Designing a minibinder for archaeal ribonuclease P protein component 4

The starting design is a helical minibinder of 81 residues that lies across strands, loops and helices of its target, archaeal ribonuclease P protein component 4.

The target sequence is MVRLKKKPSAEEVRGIAASRIRTLMMLAEKVFLEDRNLAQRYADLAKAIGAKSKVRLPRALRRRICRYCGAYLWPGVNCRVRLRVNREPHIALTCLSCKRQMRIYYKRSRKRQTE

The starting binder is SEELRKIFVKILKKVYGIDYEELEKDESSRLFRILEPYINGLDFDDEAIKYLEEALENGDYEELKEIFNIIFGPPLEYLLQ

Here is the predicted structure of the unmutated complex.
């Protein structure tokens, strides 16, 4: 009987990578208050896995990494959080490491991009 | 910002079913230890607080969940599992 080698599908590889990314980001959260450098190393590794495996980090996890300087963010601690309610409601996250701001518009547009 | 704390406690109870007043009685509880730094570290102005109060009063729980998911993200999601 010939034994078939089973190669994981691209979907299976991406699924494993997504699970590892979630685990690493959870570890970053757990150690942040004790060792910020270790938390940052976990976040950097999660980002690298996503890039290599073509897995986009989920939106909630992407928000925990400053898109300008790459610092792992803890809202309320090293990241100032404000709700802005003028014109268009959004959340302003300010990274206290690089002082740049990310704006999150959490209300969906009614008009959709269609092609 | 005692006003911000009060509205967050109300939202946690009505939208998430988390009784933060009970958690405060046991400062060793894991959920309290995770949430307290977030709640104490936020700095919303009066317009934002009024906005949250109106959204809660109008029963706009989907918007409140979006806001809280951005603020508390993975920690709150993890603890509610």
């Amino acid at each position: 009987m010939v034994r078939l080698k089973k190669k994981p599908s691209a979907e299976e590889v991406r699924g494993i990578a997504a699970s590892r990314i979630r685990t690493l980001m959870m570890l970053a959260e757990k150690v942040f208050l004790e060792d910020r450098n270790l938390a940052q190393r976990y976040a950097d590794l999660a980002k690298a896995i996503g890039a290599k495996s073509k897995v986009r980090l989920p939106r909630a996890l992407r928000r925990r990494i400053c898109r300008y300087c790459g610092a792992y963010l803890w809202p309320g601690v090293n990241c100032r959080v404000r709700l802005r309610v003028n014109r268009e409601p959004h959340i302003a996250l300010t990274c206290l490491s690089c002082k740049r701001q990310m704006r999150i518009y959490y209300k969906r547009s009614r008009k959709r991009q269609t092609e | 910002s005692e006003e911000l704390r009060k509205i967050f406690v109300k939202i946690l109870k009505k939208v998430y079913g988390i009784d933060y007043e009970e958690l405060e009685k046991d400062e060793s509880s894991r959920l309290f230890r995770i949430l307290e730094p977030y709640i104490n570290g936020l700095d919303f102005d009066d317009e934002a607080i009024k906005y949250l109060e109106e959204a809660l009063e109008n029963g706009d729980y989907e918007e409140l969940k979006e806001i809280f998911n951005i603020i508390f993200g993975p920690p709150l999601e993890y603890l509610l599992q």

None of these binders has been made or assayed, so every structure and outcome is a prediction. Binder Phe44, Ala48, Leu52 and Ile67 gather around Leu83 on a target strand. Binder helix 3 meets the target loop carrying Trp74 and Pro75, and helix 6 reaches target Met26, Glu29 and Leu61. Each variant makes swaps in the working design, the best binder so far, and is compared with it. Swaps carry forward only when the variant improves on it.

We begin with D43H, L52R and F72W. Binder Asp43 forms a salt bridge with target Arg82, Leu52 touches target Leu83, and Phe72 grazes target Arg64. In the modelled complex, this variant binds far less favorably. His43 makes backbone hydrogen bonds to the target strand but loses the salt bridge, Arg52 puts a charge beside hydrophobic target Leu83, and Trp72 finds no lasting partner. Either change of charge could be costly.

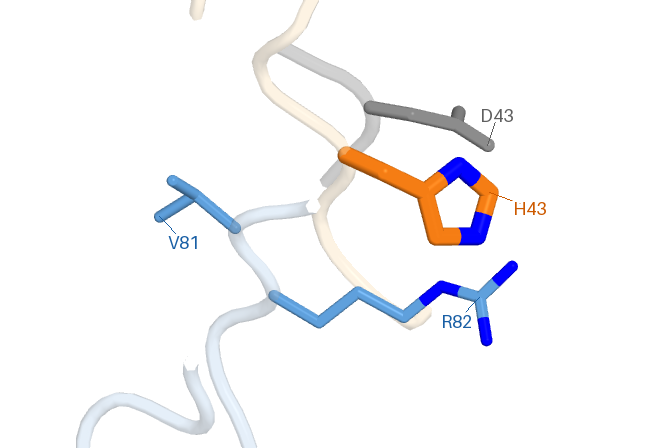
D43H beside target Val81 and Arg82, with the old side chain gray, the new one orange and target residues blue. In every panel, a dashed line is a polar contact in that particular model; the text goes by what most predictions agree on, which may be fewer bonds.

Next come L42P, I67W and F72L. Leu42 touches target Val81, Ile67 meets target Leu83, Ile91 and Tyr106, and Phe72 skims target Arg64. These swaps greatly loosen predicted binding. Trp67 adds target Pro89 and His90, but Pro42 nearly loses its partner and Leu72 has none. Proline may distort the binder loop, or tryptophan may crowd the interface.

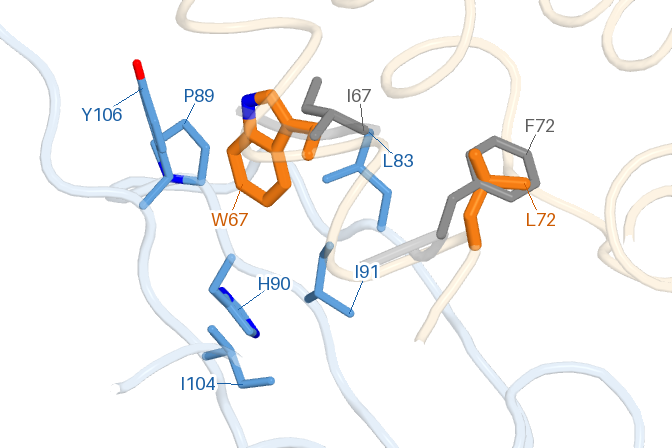
I67W and F72L, shown with target Leu83, Ile91 and Tyr106.

P37S replaces a helix 3 proline that has no stable target contact. Its predicted effect is to improve binding, and it enters the working design. Ser37 hydrogen-bonds to target Trp74 and the backbone of target Pro75. A small hydroxyl seems well suited to this loop's polar groups, and removing proline may also relax the helix.

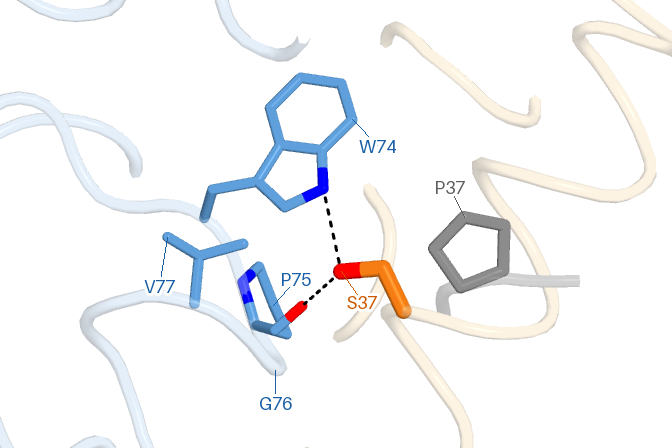
P37S beside the target loop from Trp74 to Val77.

Y51D and A55Y alter helix 4, where Tyr51 contacts target Val85 and Arg108 while Ala55 stays clear. The variant is predicted to engage the target much less strongly. Asp51 forms a salt bridge with target Arg108, and Tyr55 only brushes the surface. The ion pair may not repay the cost of a charge beside target Val85, or the added bulk may fit poorly.

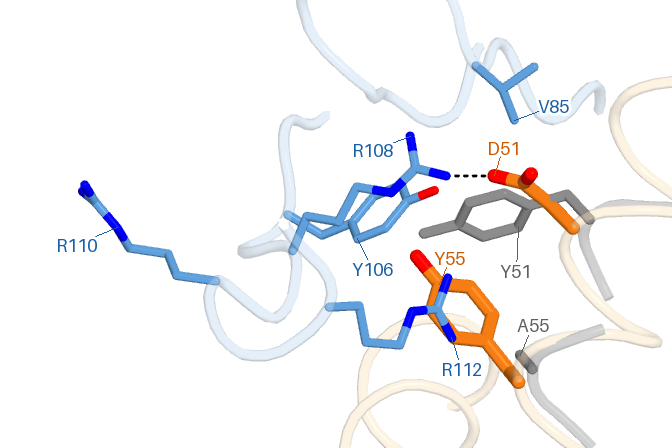
Y51D and A55Y with target Val85, Tyr106 and Arg108.

Consider R30W, L52W and Y78I. Arg30 forms salt bridges with target Glu29 and Glu34 and bonds to nearby target backbone, while Leu52 and Tyr78 touch target Leu83 and Met26, respectively. The modelled variant binds less favorably. Trp52 and Ile78 keep those partners, but Trp30 merely leans on target Lys30, so its lost polar contacts are a plausible cause.

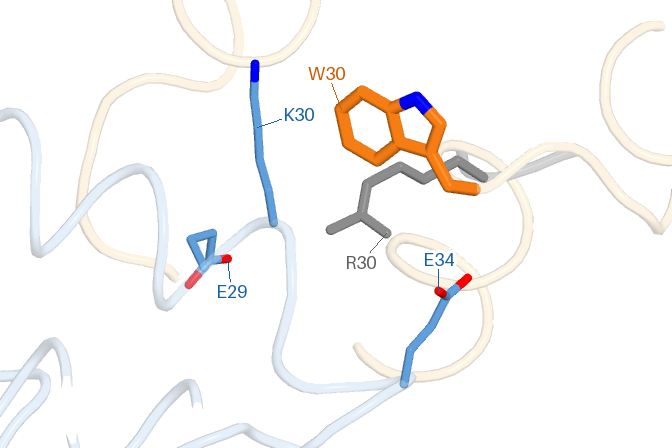
R30W near target Glu29, Lys30 and Glu34.

Now take R33K, A55R and N58E. Arg33 lies against target Leu33 and pairs with target Glu34, whereas binder Ala55 and Asn58 make little or no contact. The swaps roughly preserve predicted binding. Lys33 loses the salt bridge, and neither Arg55 nor Glu58 engages. A bridge regained between binder Glu63 and target Lys107 might compensate.

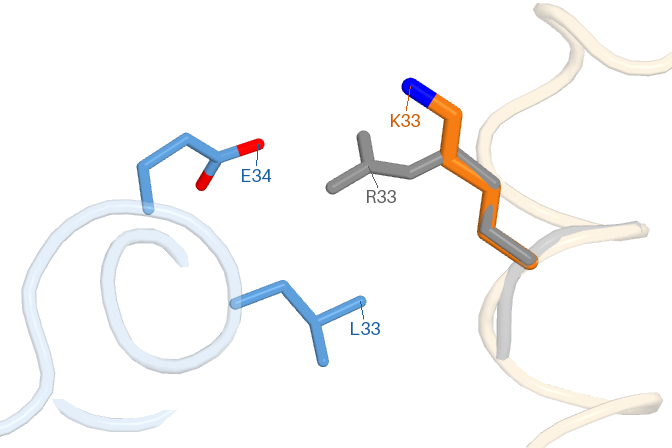
R33K with target Leu33 and Glu34.

R33K alone isolates that arginine and its contacts with target Leu33 and Glu34. It does essentially nothing to predicted binding. Lysine again gives up the salt bridge, suggesting that this pair contributes little and needs no compensation.

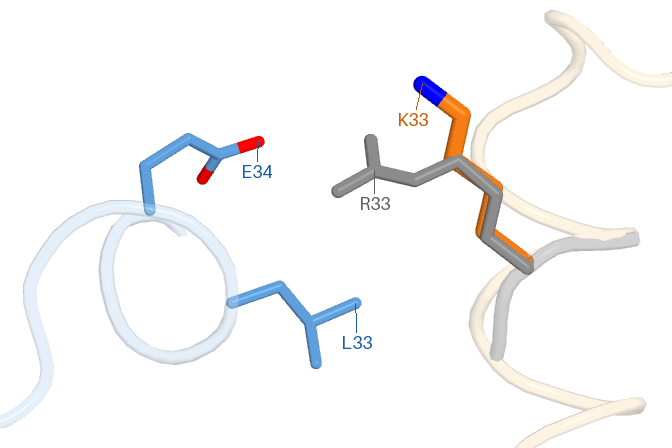
The single swap R33K beside target Leu33 and Glu34.

R30Y, I34T and Y38F all lie in helix 3. Arg30 bonds to target Glu29, Lys30 and Glu34, Ile34 touches target Trp74, and Tyr38 covers target Trp74 and Pro75. The variant is predicted to engage more strongly and becomes the working design. Tyr30 hydrogen-bonds to the backbone of target Glu29, Lys30, Phe32 and Leu33, and rests against target Lys30 and Leu33. Thr34 and Phe38 retain the old contacts. Tyrosine may cap the target helix, though the three swaps share the credit.

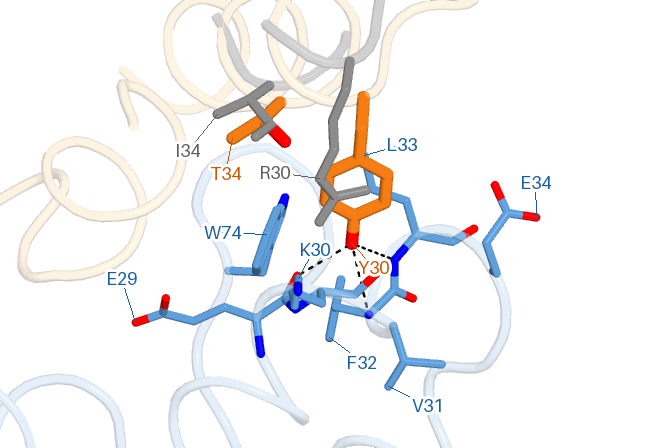
R30Y and I34T with target Glu29 through Glu34 and Trp74.

L42H and D43R change the binder loop, where Leu42 touches target Val81 and Asp43 now pairs with target Arg80 and Arg82. In the model, this variant binds less favorably. His42 adds target Pro75, but Arg43 loses both salt bridges. A positive side chain probably suits this arginine-rich strand poorly.

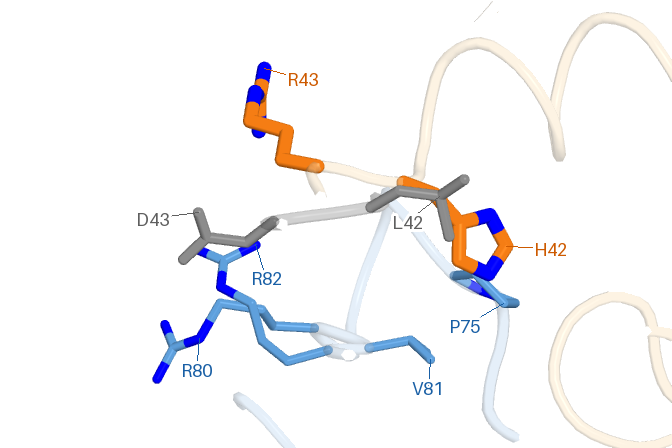
L42H and D43R beside target Pro75, Arg80, Val81 and Arg82.

The next variant combines T34F, F38V and F44S. Thr34 and Phe38 touch target Trp74, and Phe44 spans target Val81 to Leu83. The swaps sharply loosen predicted binding. Phe34 still reaches the tryptophan, but Val38 does not, and Ser44 loses the strand. Removing two aromatic rings likely leaves hydrophobic target surface poorly covered.

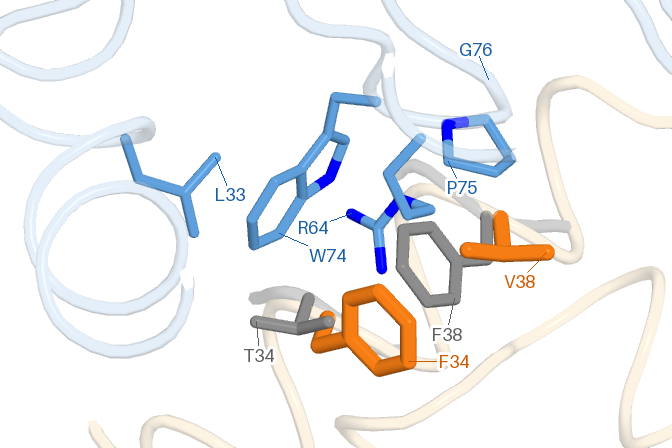
F38V and T34F near target Leu33, Trp74 and Pro75.

L52A shortens a helix 4 side chain resting on target Leu83. Predicted binding hardly changes. Ala52 no longer reaches the target, so that contact appears dispensable, perhaps helped by a new salt bridge from binder Asp45 to target Arg84.

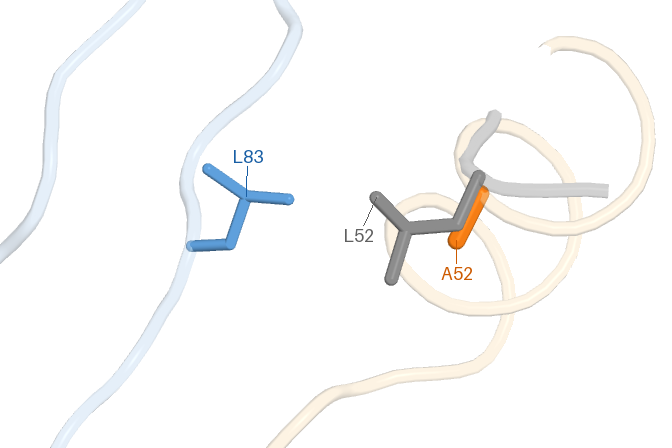
L52A beside target Leu83.

G41A and Y51V follow. Gly41 shares a backbone hydrogen bond with target Val81, and Tyr51 touches target Val85. The variant is predicted to engage about as strongly as the working design. Both contacts survive, and Ala41 also meets target Pro75. A smaller nonpolar side chain seems adequate at binder position 51.

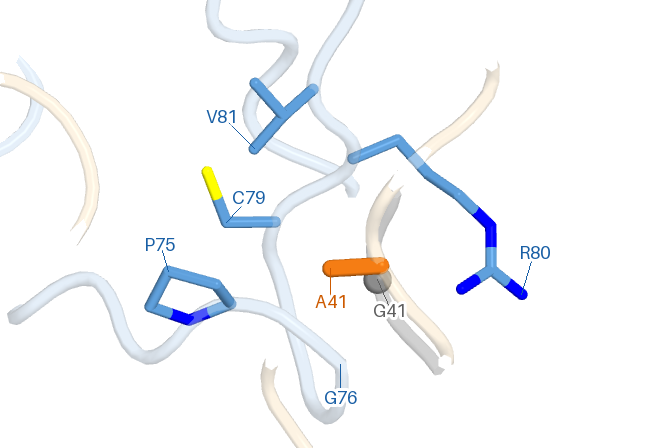
G41A with target Pro75 and Val81.

Now consider R33Y, S37F and Y78D. Arg33 pairs with target Glu34, Ser37 bonds to target Trp74 and Pro75, and Tyr78 lies on target Met26. The modelled variant binds far less favorably. Tyr33 disengages, Phe37 trades the hydrogen bonds for contact with target Leu33, and Asp78 sets a charge against the methionine. The last two changes look the likeliest causes.

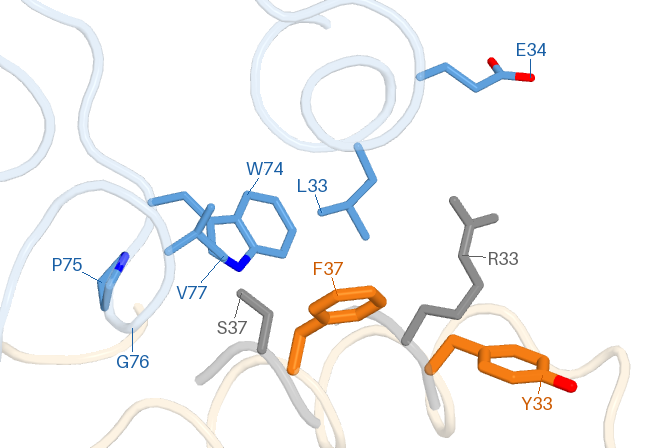
S37F and R33Y with target Leu33, Glu34, Trp74 and Pro75.

S37M and P75V replace the same hydrogen-bonding serine and the binder's own Pro75, which touches target Glu29 and Arg64. Together they greatly weaken predicted binding. Met37 meets target Leu33 and Val77 without hydrogen bonds, and Val75 loses the arginine. Nonpolar contact appears a poor substitute for the serine's bonds.

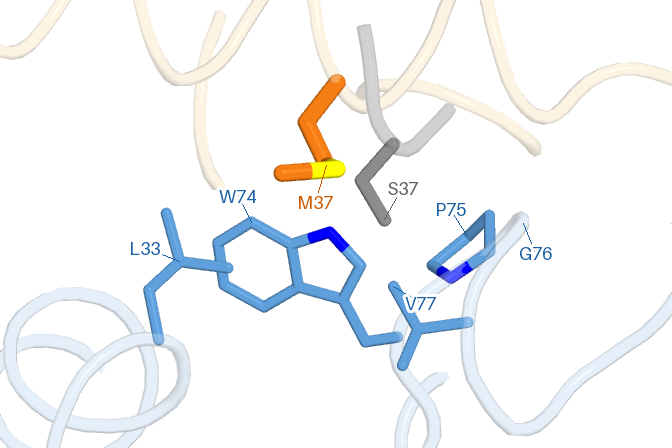
S37M near target Leu33, Trp74 and Val77.

F38M, I71W and Y78W come next. Phe38 covers target Trp74 and Pro75, Ile71 touches target Val81 and Ile91, and Tyr78 meets target Met26. The predicted effect is reduced binding. Trp78 adds target Met25 and Leu61, but Met38 loses target Trp74, and Trp71 loses target Ile91 and a backbone bond to target Arg64. Those losses may outweigh the gain.

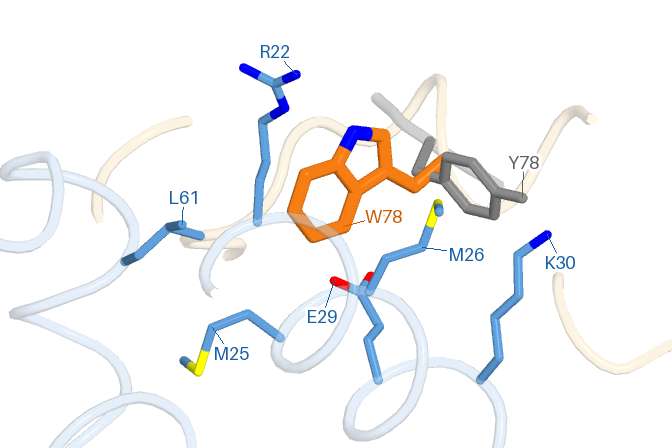
Y78W among target Met25, Met26 and Leu61.

In I67D and P74R, the old isoleucine touches target Tyr106 and the old proline target Ala60 and Leu61. The variant is predicted to hold the target about equally well. Asp67 bonds to target Tyr106 and Lys107, while Arg74 pairs with target Glu29 but sits near target Arg64. Repulsion and bonds lost by binder Tyr30 may cancel the gains.

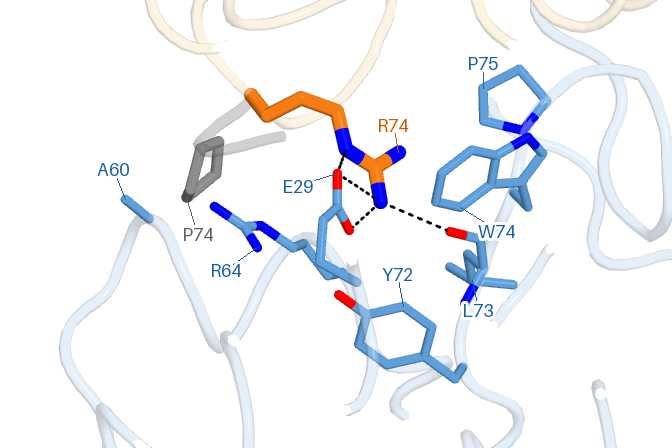
P74R with target Glu29, Ala60, Arg64 and Leu73.

S37M returns with Y51F and E63L. Ser37 bonds to the target's Trp74 loop, Tyr51 touches target Val85, and Glu63 lies against target Tyr106 and Arg108. The computed complex is less favorable. Phe51 adds target Tyr106, Leu63 loses the arginine, and Met37 simply touches target Val77. The missing serine bonds are again a likely cost.

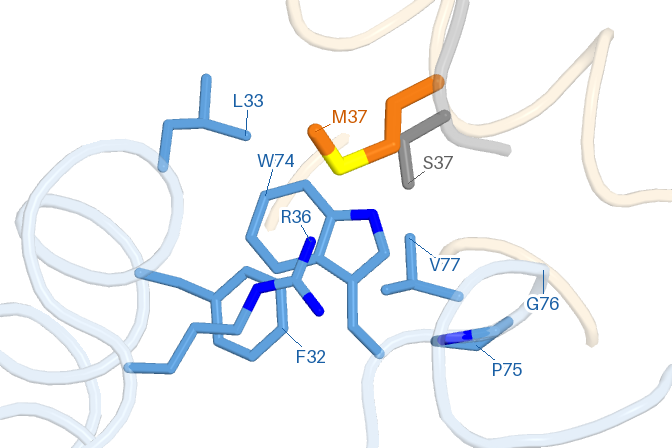
S37M beside target Trp74, Pro75 and Val77.

E63Q and P75T alter helices 5 and 6. Glu63 rests against target Tyr106 and Arg108, and binder Pro75 against target Glu29 and Arg64. The pair tightens predicted binding and joins the working design. Gln63 hydrogen-bonds to the backbone of target Lys107 and Ser109, and Thr75 to target Glu29 and Arg64. Both sites gain hydrogen bonds, and either could explain the improvement.

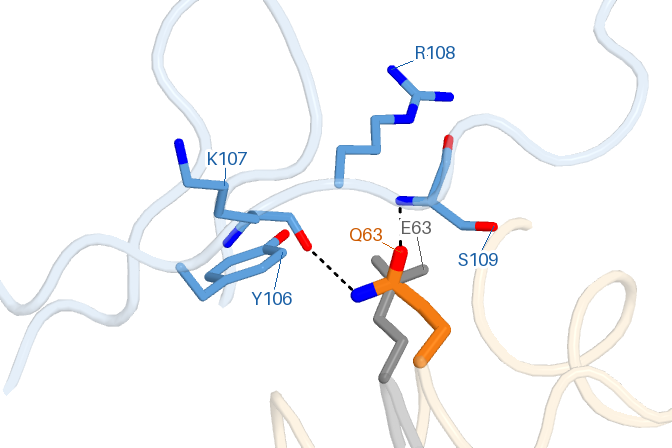
E63Q beside target Tyr106 through Ser109.

Take S37K, L52I and Q63T. Ser37 bonds to target Trp74 and Pro75, Leu52 touches target Leu83, and Gln63 holds the backbone of target Lys107 and Ser109. The predicted effect is a large drop in binding. Lys37 meets target Leu33 and Val77 without hydrogen bonds, Ile52 scarcely reaches its partner, and Thr63 loses the bond to target Lys107. Losing polar anchors on both target loops probably matters.

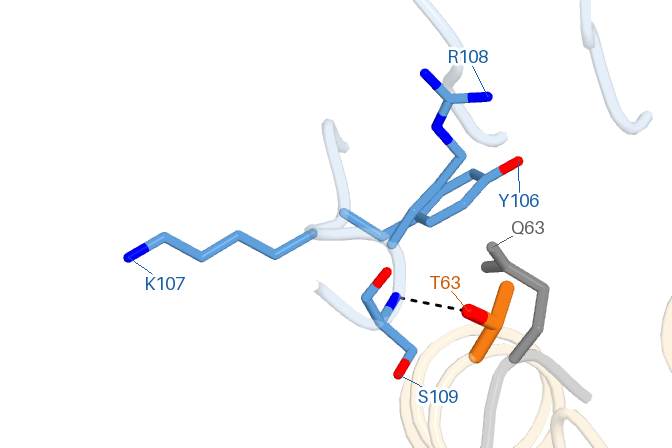
Q63T beside target Tyr106 through Ser109.

The best design overall carries R30Y, I34T, P37S, Y38F, E63Q and P75T. It is predicted to bind far better than the start, with a confidently modelled interface.

Its sequence is SEELRKIFVKILKKVYGIDYEELEKDESSYLFRTLESFINGLDFDDEAIKYLEEALENGDYEQLKEIFNIIFGPTLEYLLQ

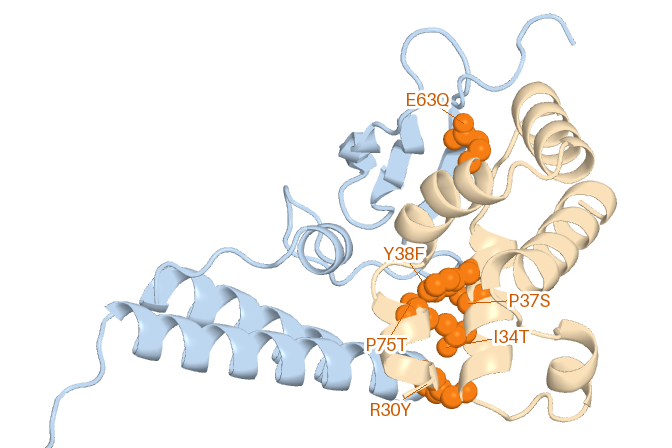
The final complex, with the target pale blue, the binder pale orange and side chains that differ from the start as orange spheres.

Against this target, the predictions favor a hydrophobic center surrounded by well-placed hydrogen bonds. In the center, binder Phe38 covers target Trp74 and Pro75, Phe44 covers target Val81 to Leu83, and isoleucines at 67, 70 and 71 line the target strands. Beside them, an acidic residue at binder position 43 complements target Arg80 and Arg82. Around the edge, the favored binder residues are a small, hydroxyl-bearing serine at 37, tyrosine at 30 and glutamine at 63, all bonding to target backbone, and threonine at 75 between target Glu29 and Arg64. Only the serine's benefit is shown in isolation.

Binder positions 33, 51 and 52 tolerate lysine, valine and alanine, respectively, and extra salt bridges do not reliably help. Judging from combined swaps, the predictions disfavor large side chains at 37, loss of the acid at 43, loss of the rings at 38 and 44, and tryptophan at 67 or 71.